Minibinder design against a BsuPI domain protein

This site asked a binder to satisfy two kinds of chemistry at once: nonpolar proline and phenylalanine rings, which favor burial, and nearby charges and backbone groups, which need polar partners when they lose water. The target was an intracellular proteinase inhibitor BsuPI domain-containing protein from Acidobacteriota. All structures and changes in binding described here were computed, not measured.

Target sequence: MQRFVIAYLLLATITCTGVDAQINNPDKPTTTLLLSVRTDQHVYRMSDKIRMETQLLNTGSEDVYIWDWDLCWNFARGLSMHFAAPDGALAHGDFLFDCVPPPPKKGDVYAFIKLEPGRFYGIADEIKVTDVVSKPGEYDLSVTYKSSISSRFIKEFLNHDLVSRLQVWTMEQPTIEAPILRIVVKP

Starting binder, 69 residues: MSFEESVERHMERMRRLVRAYNRRHGTDIDVDFYVEEEFEFLVDRFGGNHKLFDEVAERNFRVFRRYVR

In the starting model, binder helix 2 ran past target R77, S150, R152 and F153. Helix 3 followed the target loop from D98 through V100 to the proline run P101–P103, whose last ring also met binder helix 1 and the loop after it. Each trial modified the incumbent, the best design up to that point.

Trial 1. Against the starting design, Y21H/R59Y was computed to be negative for binding and was dropped. Binder Y21 had rested on target P103, and binder R59 had formed a salt bridge with target D98. The mutant could not be placed reliably on the target, so its contacts offered no explanation, and neither mutation could be blamed individually.

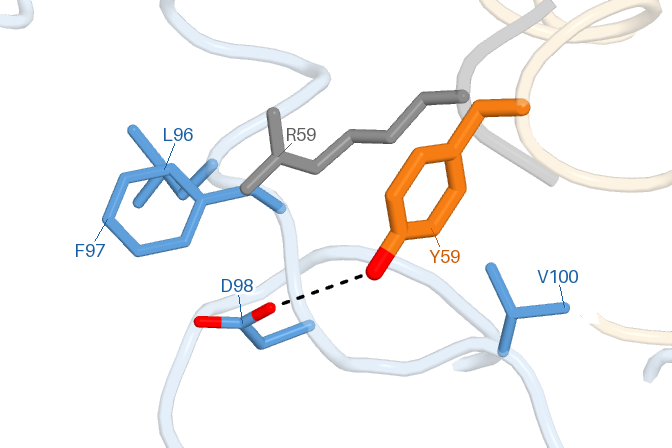
R59Y beside target L96, F97, D98 and V100, with the old side chain gray, the new one orange and target residues blue. Only one of the repeated predictions is pictured each time, with dashes for its possible hydrogen bonds; the description keeps to bonds found in a majority of the models.

Trial 2. The binder bearing I29A was predicted to engage the target far more tightly, and became the incumbent. In the binder's loop, isoleucine had touched target P103 and F157; alanine kept only P103. Binder Y34 gained a hydrogen bond to the target P101 backbone, while binder Y21 and F41 reached target P102 and F97, respectively. The smaller side chain may have let the neighboring helices settle more favorably.

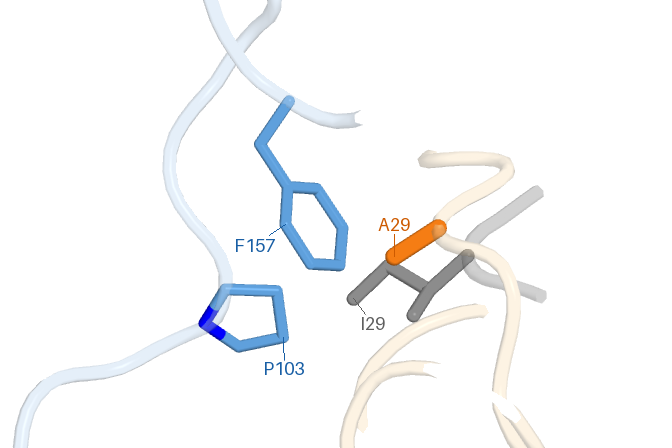
I29A with target P103 and F157.

Trial 3. For F3S/E8S, the calculation gave essentially unaltered binding, and the pair was not kept. Neither helix 1 position made a lasting contact with the target before or after, which probably explained the indifference to losing a ring and a charge.

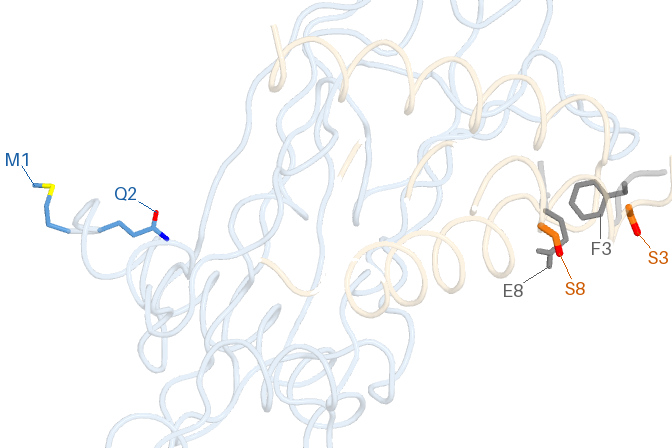
F3S/E8S with target M1 and Q2.

Trial 4. Relative to the incumbent, F46P was computed to be strongly negative for binding and was discarded. The helix 2 phenylalanine had lain against target D94 and F97, whereas proline found no stable partner. The salt bridge from binder E37 to target R152 also disappeared. Proline lacks a backbone amide hydrogen, so it may have distorted the helix as well as removing the ring's packing.

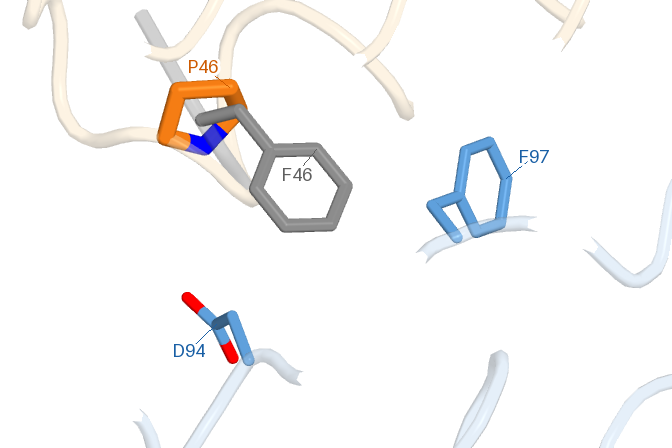
F46P with target D94 and F97.

Trial 5. The binder bearing E37D/Y67Q was predicted to hold the target less tightly than the incumbent, which stayed. Aspartate preserved the bonds to target S150 and R152 and added contact with F153. In helix 3, glutamine retained tyrosine's hydrogen bond to the target V100 backbone and its contact with P102, but lost P101. Binder F41 also left target F97, though binder R66 gained a salt bridge to target D98. Losing aromatic packing on proline was a plausible cost, but the mutations were not separated.

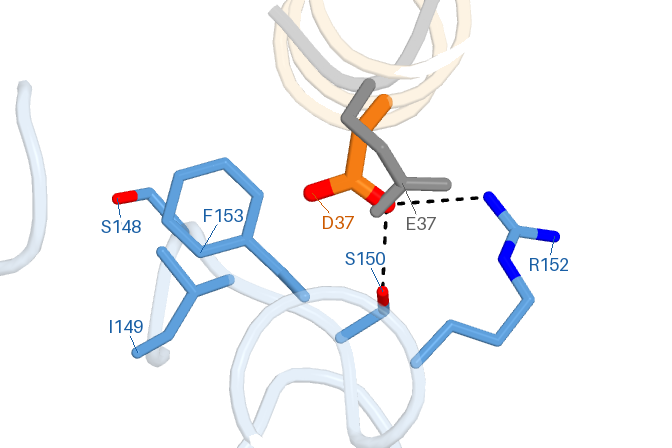
E37D with target S150, R152 and F153.

Trial 6. Modelling E37F/V63M gave about the same binding, so neither mutation was carried forward. Phenylalanine exchanged glutamate's bonds to target S150 and R152 for packing against I149 and F153. Methionine in helix 3 touched target D98 and V100, as valine had. New nonpolar contact may have offset the lost polar bonds.

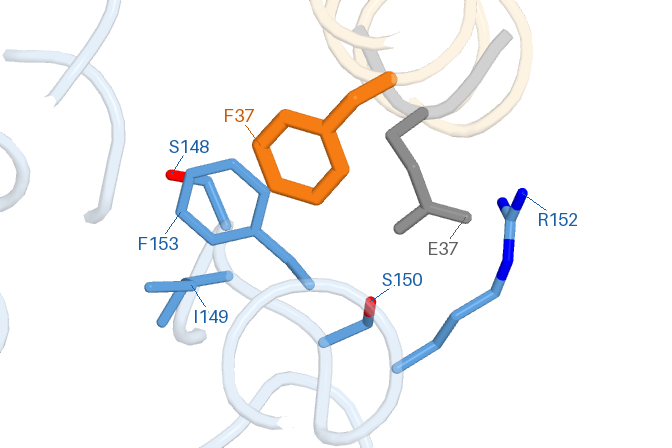
E37F with target I149, S150, R152 and F153.

Trial 7. Compared with the incumbent, F33A/F41A was strongly negative for predicted binding and was rejected. Binder F33 had covered target R152, F153, E156 and F157; alanine reached only F157. Binder F41 had contacted target R77, F97 and S148, and its replacement held none of them. Stripping two rings from helix 2 presumably cost buried surface, although this trial could not apportion the loss.

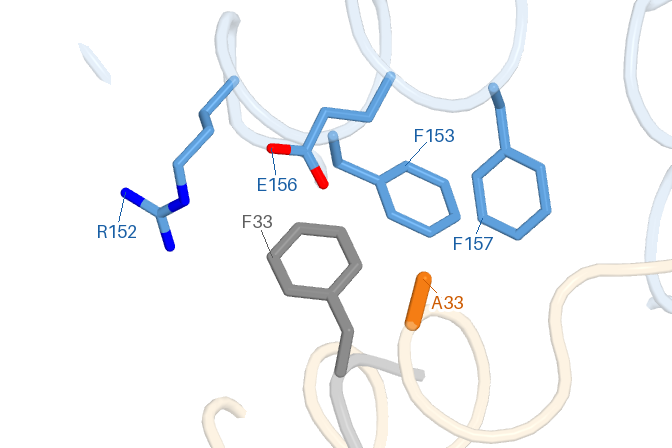
F33A with target R152, F153, E156 and F157.

Trial 8. The binder bearing F33G/E37N was predicted to engage the target far more tightly and became the incumbent, with I29A retained. Glycine only grazed target R152 and F153. Asparagine kept the hydrogen bond to target S150, added bonds to the S148 and S150 backbone, and leaned on F153. Its amide can both donate and accept hydrogen bonds, which suits an exposed loop. Binder E36 took over the salt bridge to target R152, and binder Y34 reached target F153, although a few contacts elsewhere lapsed. Helix 2 may have reseated, but neither mutation could be credited alone.

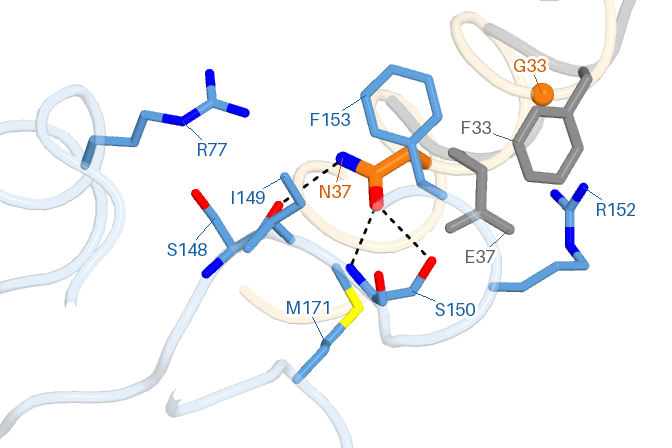
F33G/E37N with target S148, S150, R152 and F153.

Trial 9. For F64M, the calculation gave tighter binding, and the mutation joined the incumbent. The helix 3 phenylalanine had touched target V100 and P103, while methionine touched only P103. Binder V18 and Y34 gained packing on target P103 and P101, respectively. The flexible side chain possibly allowed its neighbors to fit more closely around the prolines.

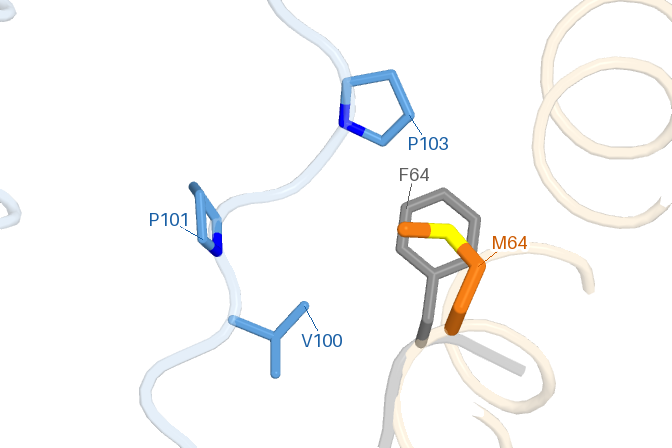
F64M with target V100, P101 and P103.

Trial 10. Against the incumbent, N37Q was computed to be roughly flat for binding, so asparagine stayed. The longer amide kept the hydrogen bond to the target S150 backbone and the contact with F153, lost the other hydrogen bonds, and picked up target I149. Asparagine's exact bonding pattern therefore seemed dispensable.

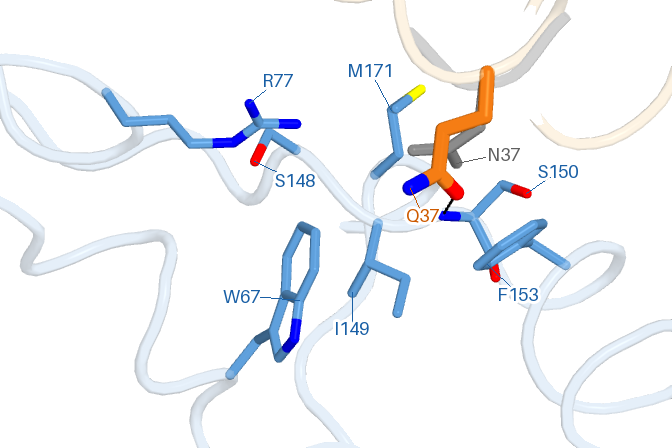
N37Q with target S148, I149, S150 and F153.

Trial 11. The binder bearing R59L was predicted to bind about as tightly as the incumbent and was not adopted. In helix 3, arginine had packed against target L96, hydrogen-bonded to its backbone and paired with D98. Leucine merely touched target D98. The lost bonds may have been worth little in competition with water, or binder R66 may have sufficed as the aspartate's partner.

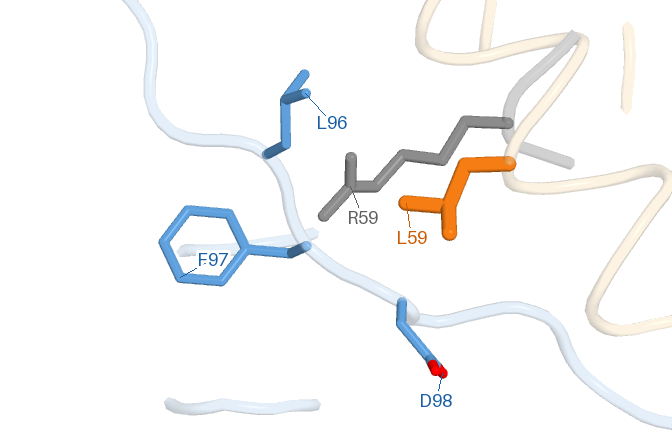
R59L with target L96, F97 and D98.

Trial 12. Modelling E38V gave much weaker binding, and the incumbent stood. The helix 2 glutamate had formed a salt bridge with target R77 and touched P101. Valine made no persistent contact, and binder Y34 lost its packing on target P101. Despite new contacts from binder Y21 and F41, a short nonpolar side chain apparently could not replace the arginine's charge partner.

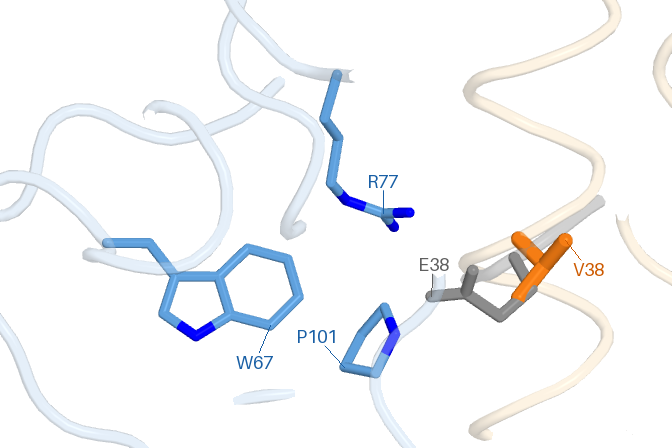
E38V with target W67, R77 and P101.

Trial 13. Relative to the incumbent, R45W was computed to be strongly negative for binding and was dropped. From helix 2, arginine had hydrogen-bonded to the backbone of target F75 and R77 and touched S80. Tryptophan lay against target S80 and K146 but made neither bond. A new salt bridge from binder D44 to target K146 did not compensate, suggesting that this loop favored arginine's reach and multiple donors over bulk.

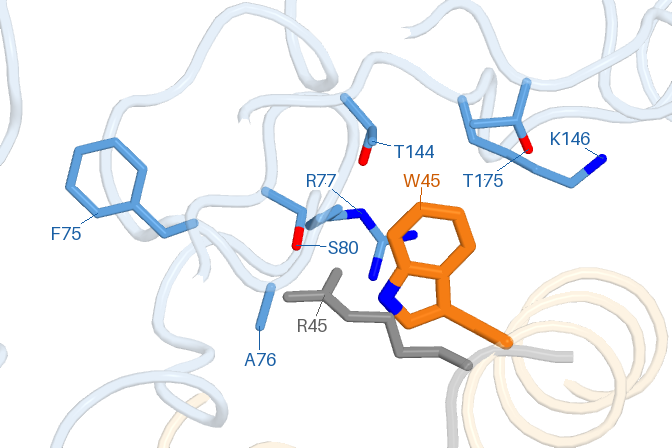
R45W with target F75, R77, S80 and K146.

Trial 14. The binder bearing Y34H was predicted to engage the target far less tightly than the incumbent and was set aside. The helix 2 tyrosine had hydrogen-bonded to the target P101 backbone while packing against P101, P103 and F153. Histidine retained only P103. It was probably too short to reproduce the hydroxyl's bond, and too small and polar to span both nonpolar patches.

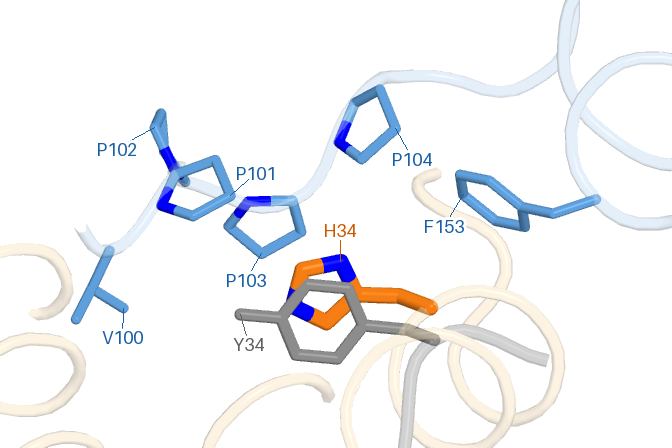
Y34H with target P101, P103 and F153.

Trial 15. For F41A alone, the calculation gave much weaker binding, and phenylalanine was retained. Alanine still touched target S148 but lost R77, suggesting that the ring's cover over that arginine mattered. New contacts from binder R45 and F46 did not make up the loss. F41A might thus have accounted for trial 7, although the surrounding sequence differed.

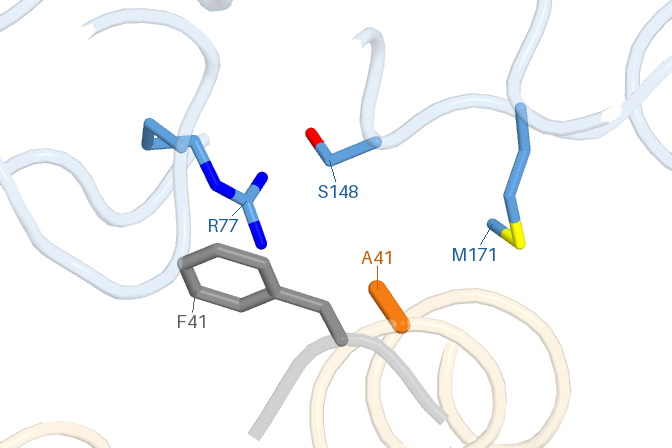
F41A with target R77, S148 and M171.

The best design overall came from trial 9 and carried I29A/F33G/E37N/F64M. Its interface was modelled with confidence, and its predicted binding was far better than that of the start.

Final sequence: MSFEESVERHMERMRRLVRAYNRRHGTDADVDGYVENEFEFLVDRFGGNHKLFDEVAERNFRVMRRYVR

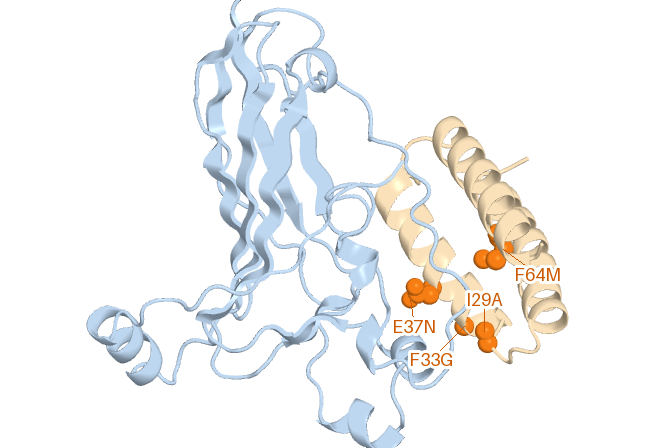
The final complex, with the target pale blue, the binder pale orange and side chains that differ from the start as orange spheres.

The predictions favored an interface carried by binder helix 2. They preferred tyrosine at 34 to link target P101 and F153, an acidic side chain at 38 and an aromatic ring at 41 against target R77, and arginine at 45 to bond with the target F75 and R77 backbone. Phenylalanine at 46 also appeared useful, though only proline was tried in its place. Around target P103, they favored small or flexible nonpolar side chains: alanine at binder position 29 and methionine at 64. Glycine at 33 and asparagine at 37 were favored as a pair, with glutamine a comparable choice at 37.

Binder positions 3 and 8 tolerated serine, and 59 tolerated leucine, whereas the pairs that replaced Y21 or Y67 lowered predicted binding, a tentative reason to keep both rings. The predictions argued most clearly against proline at 46, histidine at 34, trimming the ring at 41, and trading the charged side chains at 38 or 45 for nonpolar ones.